# A helical minibinder against Ddes_0536, one side chain at a time

A leucine, set in a helix between two glutamates, was the landmark of the site we are about to visit. It belonged to our target, the probable transcriptional regulatory protein Ddes_0536 from Desulfovibrio desulfuricans. Every structure and every effect on binding described here came from computer prediction, and none from a laboratory measurement.

The target sequence: MAGHSKWANIQHRKGRQDAKRGKLFTKAAKEIIIAAKGGGDPSMNPRLRAAIAAAKAVNLPKDKIEAAIRKGTGEDAGGDLTETFYEGYGPGGIAVMVEVATDNKNRTVAEVRHLFSKHGGSMGENGSVAWMFDRKGVISVEKSAYPEEKIMEAALEAGADDVIDDGEEWTIHTAMTDFTAVRDSLETAGIVMQSAELAMVPQNLVAVDADMGQKVLRLMDALDDNDDVQNVYANVDFPEDMPED

The starting binder, 63 residues long: MSEARRRVEAQMSEAKAAYRRAKAEAGPEERERVRQEYIARRMGLMVERRRIKREDFERRAAQ

Folding the sequences together gives this model.
């Protein structure tokens, strides 16, 4: 499984840097604000429950979690965030999707377009690369915890779409509309999940050499560092021998 | 979405629905057989879907 975890490793390392921790907190809070628009009670709002769990995993303080919920429900000001995606090509013709949460779409689109151009890509029209991705539930399970037969049986029983061998993890895909039901079924079956989220999943990966991979990483990293960007997705398959920096 | 992709997605939905019905009707002696038949059918459909998605991607990328 060449290169699939390089972006994940970079994200993990960023979370340990003091200078980057504030941005991670802001992104986690924005996820809660958006989720809480559907209601402030996590027991009645699966998206909020997931957003709170992700926020706790990055050590967002409890008082900031509670404040984000109040913003999302409309109790406090500052919950006027909109979600959208921008699309484009990175170096090597790699398709890139950028998930944003912003209070100023004009600022965000200008910044994202600039970053694409600066880092060897180009921002495209809506739909130009979206056809290469599916929005899915993505659930990660530690591979060493479950043999293939067990995880395949549990995932398919739960209604999942696919189970993928991602090196050190089993990755379970679900339809977007089945995500909550599949996650709940896996939990009831006693499957310990490392993560569970909705994500843009490329339909196919495109391999690049190490030089092109570094250019793609620089673009993805620059996009991810923008305060309005929540997630960056790309159909790149990084080579195993590529330096992460 | 290609016609082939639509067909395999429909087969996935049909397999899930058929399993739910068979599971609800199955006695204790039939439950494991019904489950294993479902898993085998789903695994075959997943392989077919991966092939179709690759072919669709290659066709569109060549345009």
């Amino acid at each position: 499984m060449a290169g699939h975890s390089k972006w994940a490793n970079i994200q993990h390392r960023k979370g340990r840097q003091d200078a980057k921790r504030g941005k991670l907190f802001t992104k986690a809070a924005k996820e809660i604000i958006i989720a809480a628009k559907g209601g402030g009670d996590p027991s009645m709002n699966p998206r909020l429950r997931a957003a709170i769990a992700a926020a706790k995993a990055v050590n967002l303080p409890k008082d900031k979690i509670e404040a984000a919920i109040r913003k999302g429900t409309g109790e406090d000001a500052g919950g006027d965030l909109t979600e959208t995606f921008y699309e484009g090509y990175g170096p090597g013709g790699i398709a890139v999707m950028v998930e944003v949460a912003t209070d100023n779409k004009n600022r965000t689109v200008a910044e994202v377009r600039h970053l694409f151009s600066k880092h060897g890509g180009s921002m495209g029209e809506n739909g130009s690369v979206a056809w290469m991705f599916d929005r899915k539930g993505v659930i990660s399970v530690e591979k060493s915890a479950y043999p293939e037969e067990k995880i395949m049986e549990a995932a398919l029983e739960a209604g999942a779409d696919d189970v993928i061998d991602d090196g050190e993890e089993w990755t379970i895909h679900t339809a977007m509309t089945d995500f909550t039901a599949v996650r709940d079924s896996l939990e009831t079956a006693g499957i310990v999940m490392q993560s569970a989220e909705l994500a843009m999943v490329p339909q196919n990966l495109v391999a690049v050499d190490a030089d092109m991979g570094q250019k793609v990483l620089r673009l993805m990293d620059a996009l991810d560092d923008n305060d309005d960007v929540q997630n960056v997705y790309a159909n790149v398959d990084f080579p195993e021998d590529m330096p992460e920096d | 979405m290609s016609e082939a992709r639509r067909r395999v997605e429909a087969q996935m939905s049909e397999a899930k629905a058929a399993y739910r019905r068979a599971k609800a009707e199955a006695g204790p002696e039939e439950r494991e057989r019904v489950r294993q038949e479902y898993i085998a059918r789903r695994m075959g459909l997943m392989v077919e879907r991966r092939r179709i998605k690759r072919e669709d991607f290659e066709r569109r990328a060549a345009q």

That leucine was Leu156, flanked by Glu153 and Glu157, and the binder laid two helices across this acidic region. A script chose the mutations, and each mutant was compared with its parent, the best design up to that point. In what follows, the mutated residues are the binder's and their partners are the target's.

## Tyr19Asn

We began in the first helix, where Tyr19 lay against Glu157 and hydrogen-bonded to it. With asparagine there, the binder plausibly bound worse, according to the prediction.

Asn19 found no lasting partner, the pose shifted, and the binder's Lys16 and Tyr38 lost hydrogen bonds to the target backbone. Asparagine was probably too short to replace the tyrosine.

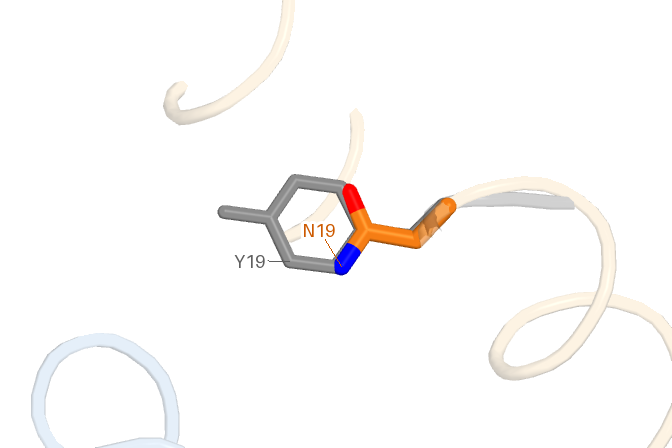
Tyr19Asn, with the old binder overlaid on the new pose, the old side chain gray and the new one orange; target residues, blue in these close-ups, are too distant to appear. Each close-up shows one of several predicted models, with close polar atoms joined by dashes; the text counts only contacts that most of the models share.

## Ile39Val

In the second helix, Ile39 rested against Glu153. Trimming it to valine seemed to hurt predicted binding.

Val39 touched Leu156 instead. With one carbon fewer, it likely filled the space between binder and target less completely.

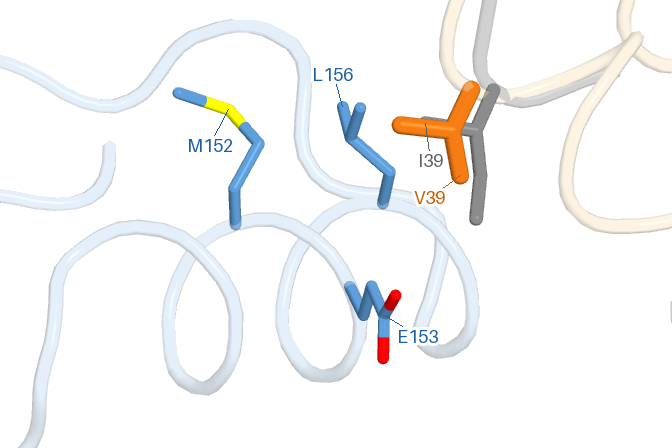
Ile39Val beside the target's Met152, Glu153 and Leu156.

## Arg35Gln

One turn away, Arg35 both leaned on Glu153 and formed a salt bridge with it. With glutamine substituted, modelled binding was greatly reduced.

The mutant could not be placed on the target with confidence. Losing a positive charge opposite an acidic helix was a reasonable suspect.

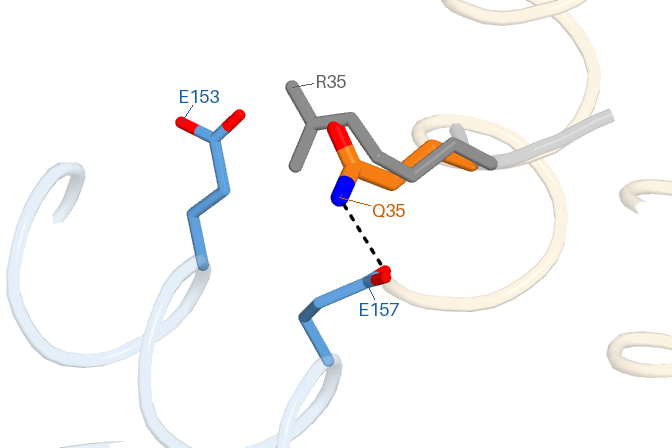
Arg35Gln with the target's Glu153 and Glu157.

## Arg5Lys

Near the binder's amino terminus, Arg5 made a salt bridge with Asp134. Judging from the computation, the lysine mutant may well have bound as tightly as the parent.

Lys5 held no consistent contact, which suggested that this bridge contributed little. The parent kept its arginine.

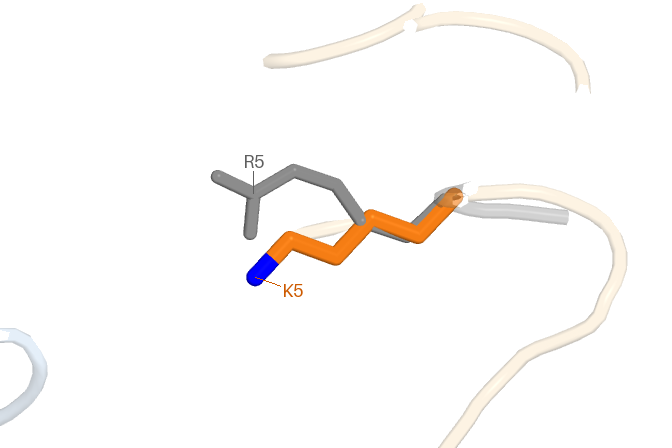
Arg5Lys, with the old binder overlaid on the new pose and no target residue near enough to draw.

## Tyr19Gln

We returned to Tyr19, the partner of Glu157, this time with glutamine. Following the mutation, predicted binding was reduced.

Gln19 made no stable contact, and the binder's Lys23 lost its salt bridge to Glu157. Neither amide had replaced the tyrosine, so its rigid ring and distant hydroxyl probably suited this glutamate.

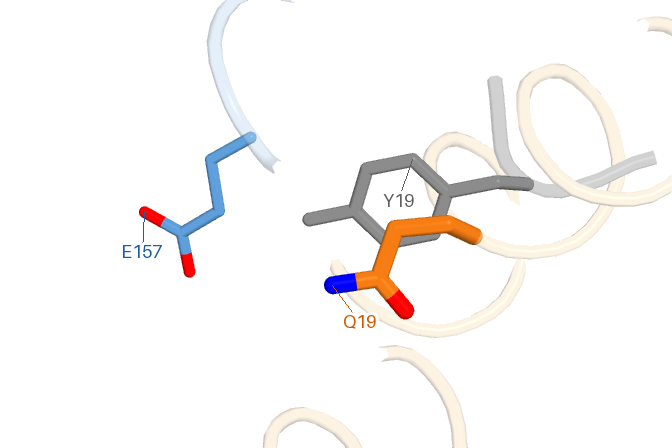
Tyr19Gln near the target's Glu157.

## Met46Gln

Met46, midway along the second helix, nestled against Leu156 and Asp162. The modelled grip of the glutamine mutant loosened.

No reliable pose emerged. Glutamine is about as long as methionine, so the likely trouble was a polar amide where a greasy side chain had covered the target's leucine.

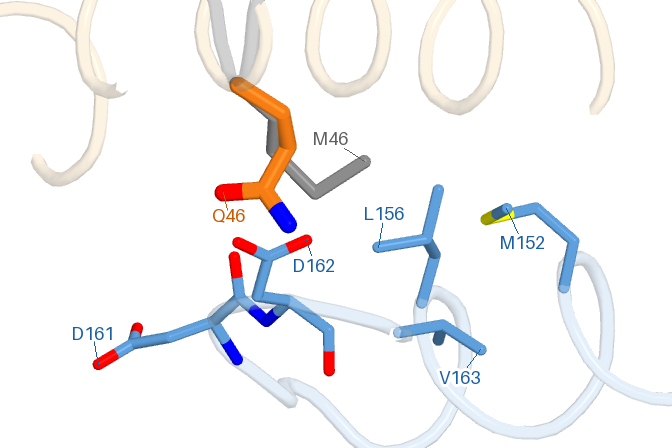
Met46Gln overlaid on the parent's pose, with the target's Met152, Leu156, Asp161, Asp162 and Val163.

## Ile39Asn

Next, Ile39, the residue resting on Glu153, became asparagine. The prediction was that this binder bound far worse.

Its position on the target was uncertain. Valine had been smaller, and asparagine was both smaller and polar, so the position apparently needed hydrophobic bulk.

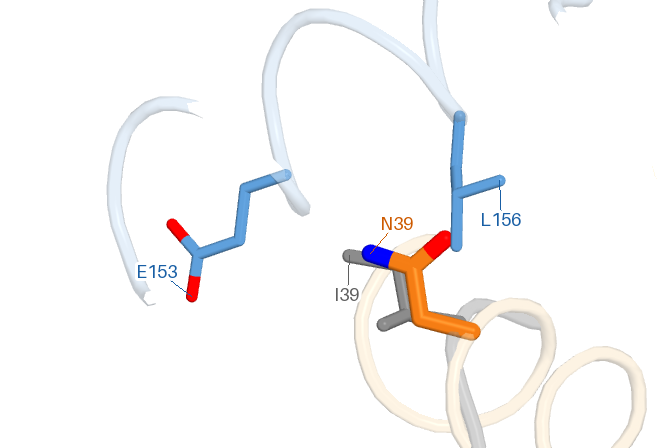
Ile39Asn overlaid on the parent's pose, beside the target's Glu153 and Leu156.

## Arg60Leu

At the far end of the second helix, Arg60 lay against Trp131. Leucine here seemed to help computed binding, and this mutant became the parent.

Leu60 itself had no persistent contact in this model, although the binder's Tyr38 now pressed against Leu156. Those contacts did not readily explain the gain.

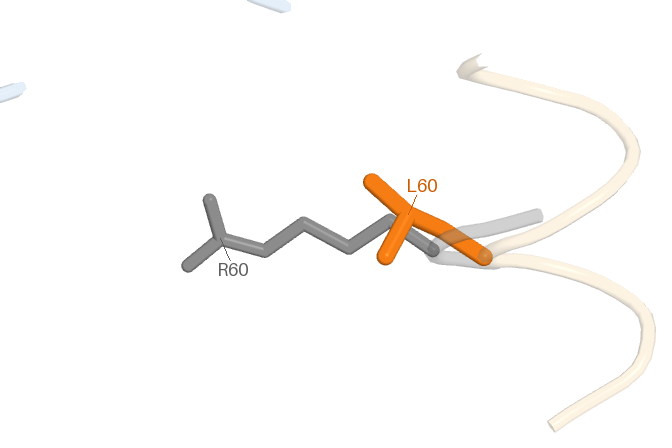
Arg60Leu, with the old binder overlaid on the new pose and no target residue within drawing range.

## Arg35Ala

In the new parent, Arg35 still paired with Glu153. With alanine in its place, binding was presumably reduced, going by the model.

Ala35 touched Glu157, but the salt bridge was gone, and the binder's Tyr19, Lys23 and Tyr38 all lost polar contacts. Both neutral replacements had now cost something, which pointed to the charge.

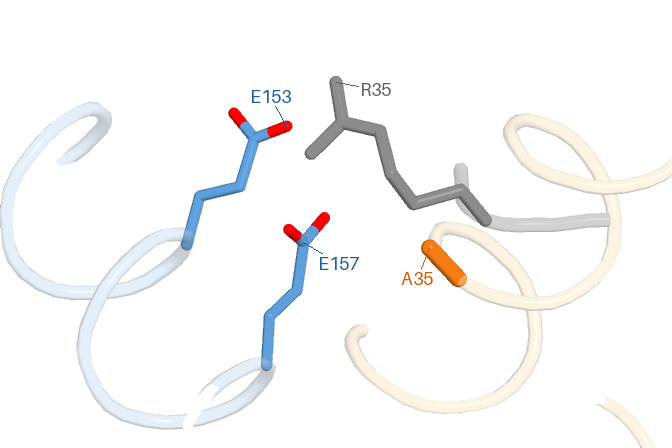
Arg35Ala facing the target's Glu153 and Glu157.

## Tyr38Phe

Tyr38 sat against Leu156 and hydrogen-bonded to its backbone. The phenylalanine mutant, in the prediction, may well have bound less tightly than the parent.

Phe38 only grazed Leu156 and Glu157. The missing hydroxyl had probably tethered the ring, and new salt bridges from the binder's Arg42 and Lys53 did not make up for it.

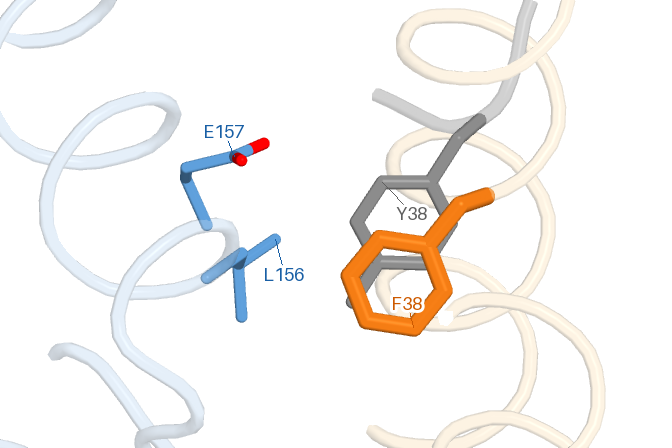
Tyr38Phe next to the target's Leu156 and Glu157.

## Lys53Ile

Lys53 had paired with Asp134 in the starting design, but had no regular partner in the current parent. Following its mutation to isoleucine, predicted binding was enhanced, and we carried the change forward.

Ile53 settled against Gln203, and the binder's Met12 reached Asp161, although Lys16 and Lys23 lost salt bridges. A nonpolar side chain perhaps suited this spot better than a lysine, which had initially sat near the like charge of the target's Lys136.

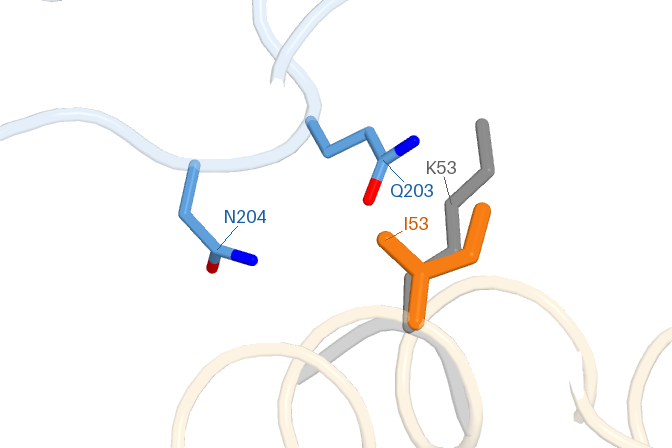
Lys53Ile, with the old binder overlaid on the new pose, near the target's Gln203 and Asn204.

## Arg42Met

Arg42 touched Leu156 and Gly159, hydrogen-bonded to the backbone of Gly159 and Ala160, and formed a salt bridge with Asp161. With methionine there, the computed grip tightened, giving us a new parent.

Met42 kept only the contact with Leu156, but the binder's Lys16 regained Gly159 and Asp161, and Lys23 regained Glu157. Arginine may have been competing with Lys16 for the same partners, whereas methionine could cover the leucine and leave them free.

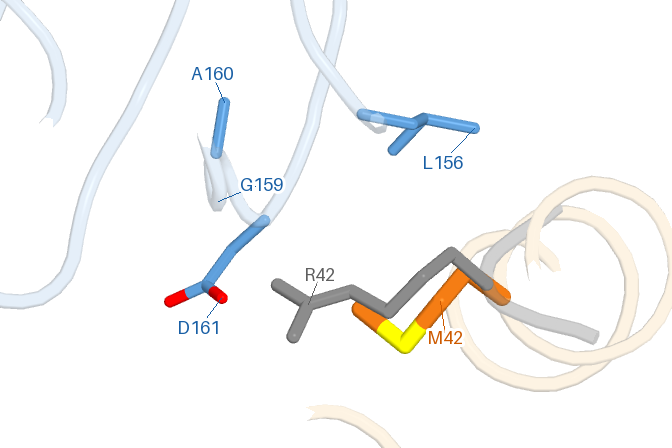
Arg42Met among the target's Leu156, Gly159, Ala160 and Asp161.

## Tyr38Arg

Tyr38, still hydrogen-bonded to the Leu156 backbone, was now changed to arginine. The model suggested that this binder bound worse.

Arg38 bonded to the backbone of both Leu156 and Glu157 and lay against the latter, while the binder's Lys23 lost its bridge to that glutamate. Taken with the phenylalanine result, this implied that the position wanted ring and hydroxyl together.

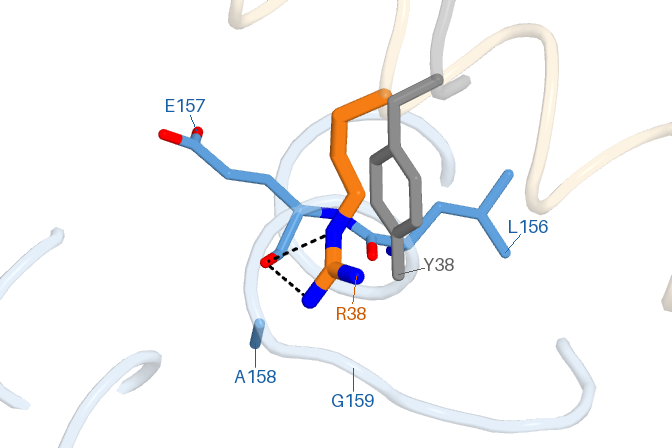
Tyr38Arg alongside the target's Leu156, Glu157, Ala158 and Gly159.

## Leu60Asn

By this stage, Leu60 had come to rest on Trp131. Asparagine in its place seemed not to matter for predicted binding, so leucine stayed.

Asn60 touched the same tryptophan. Since a polar residue served equally well, the earlier gain may have come from removing arginine more than from adding hydrophobic surface.

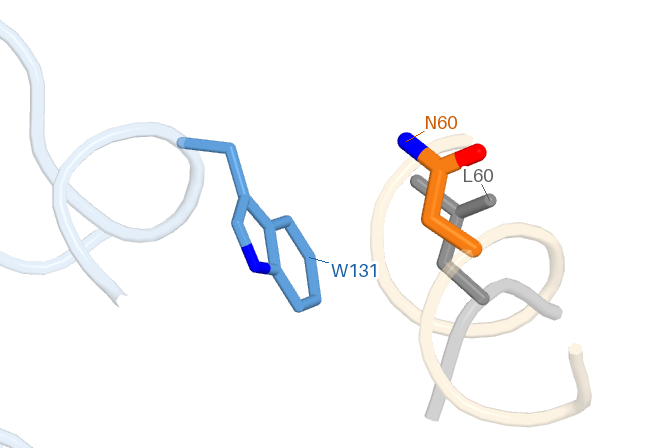
Leu60Asn against the target's Trp131.

## Ile53Leu

Ile53 leaned on Gln203. With leucine substituted, modelled binding was presumably maintained, and the parent was retained.

Leu53 kept that contact and added a backbone hydrogen bond to Asn204, while the binder's Phe57 slipped off Trp131 and Met132. The branching of the side chain apparently mattered little.

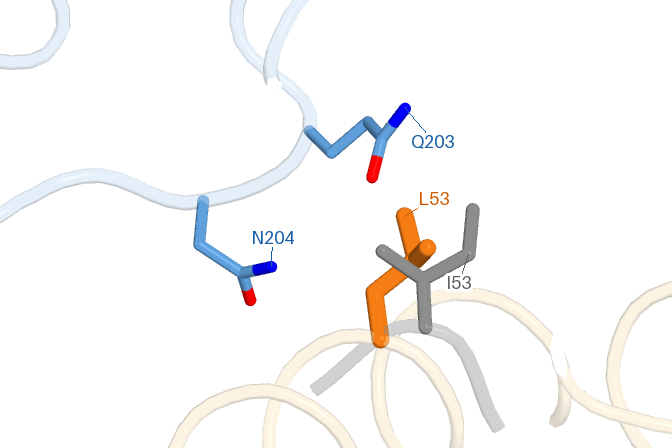
Ile53Leu with the target's Gln203 and Asn204.

## Arg5Trp

Arg5, still bridged to Asp134, became tryptophan. By the computation, this mutant may well have held the target less tightly than the parent.

Trp5 only brushed Asp134. The binder's Glu9 came near the like-charged Asp161, and Phe57 left Trp131 and Met132. Lysine had lost the same bridge without penalty, so the bulky ring was the likelier cause.

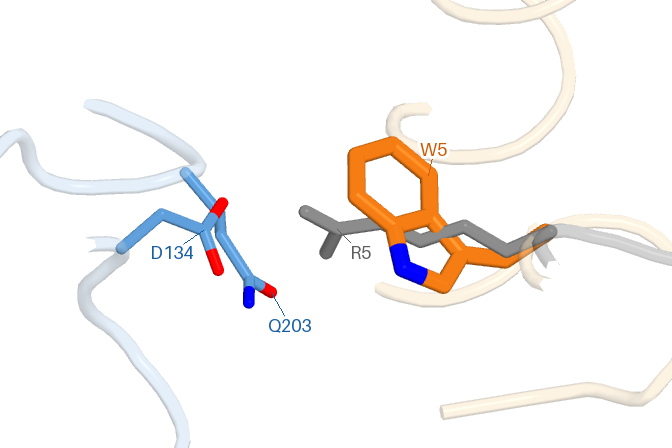
Arg5Trp near the target's Asp134 and Gln203.

## Lys23Arg

Lys23 formed a salt bridge with Glu157. Following the swap to arginine, predicted binding was essentially unaltered, and lysine stayed.

Arg23 made the same bridge, so either positive side chain appeared adequate.

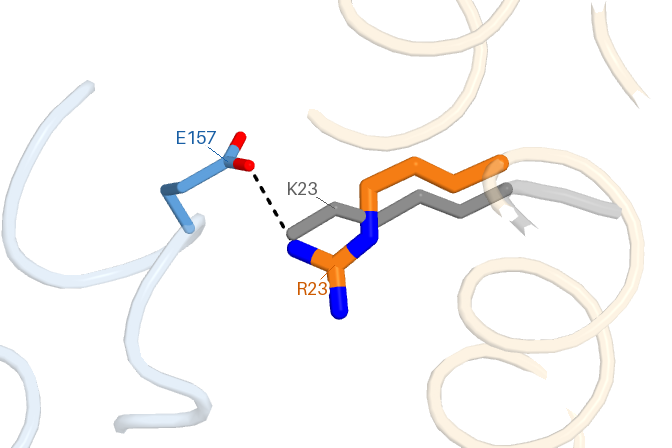
Lys23Arg paired with the target's Glu157.

## Arg35Lys

Arg35 now bridged both Glu153 and Glu157, and lay against the latter. The modelled grip of the lysine mutant neither tightened nor loosened, so the parent stood.

Lys35 touched both glutamates and kept the bridge to Glu153. Unlike glutamine and alanine, it preserved the charge, which was probably what counted.

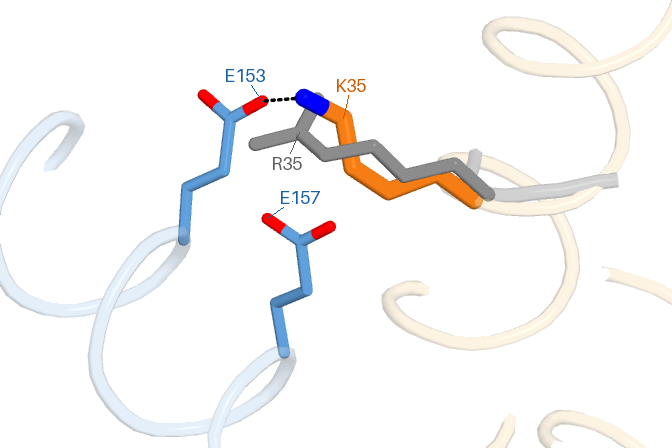
Arg35Lys with the target's Glu153 and Glu157.

## What the predictions favored

The best design carried Arg42Met/Lys53Ile/Arg60Leu. It was predicted to bind far better than the starting binder, with a confidently modelled interface.

Its sequence: MSEARRRVEAQMSEAKAAYRRAKAEAGPEERERVRQEYIARMMGLMVERRRIIREDFERLAAQ

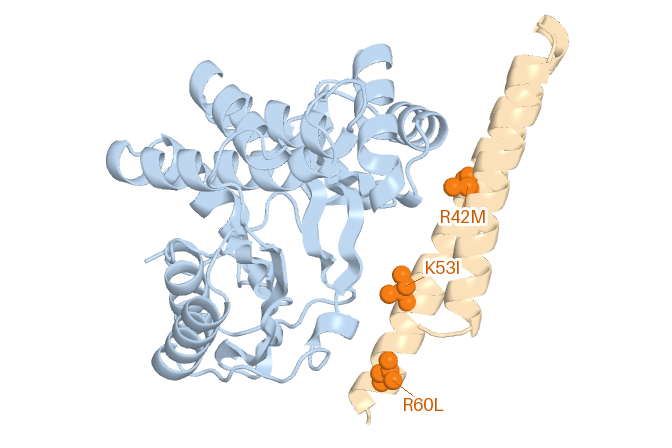
The final complex, with the target pale blue, the binder pale orange and the side chains of Arg42Met/Lys53Ile/Arg60Leu as orange spheres.

So what did this target want? Around its Leu156 and Met152, the predictions favored a hydrophobic patch, supplied by the binder's Ile39, Met42, Met43 and Met46. They also favored tyrosines at binder positions 19 and 38, hydrogen-bonded to Glu157 and the Leu156 backbone.

Along the acidic helix, they favored a positive charge at binder position 35, facing Glu153, and accepted lysine or arginine at 23. The binder's Lys16 and Arg50 paired with the target's aspartates, though, like Met43 and Phe57, they were never varied. Farther along, isoleucine or leucine suited position 53 beside Gln203, and leucine or asparagine suited position 60 beside Trp131.

The models argued against shrinking position 39, putting amides at 39 or 46, replacing either interface tyrosine, neutralizing position 35 and placing tryptophan at 5. They also cautioned against adding positive charge indiscriminately: even on this acidic target, all three predicted improvements replaced an arginine or lysine with an uncharged side chain.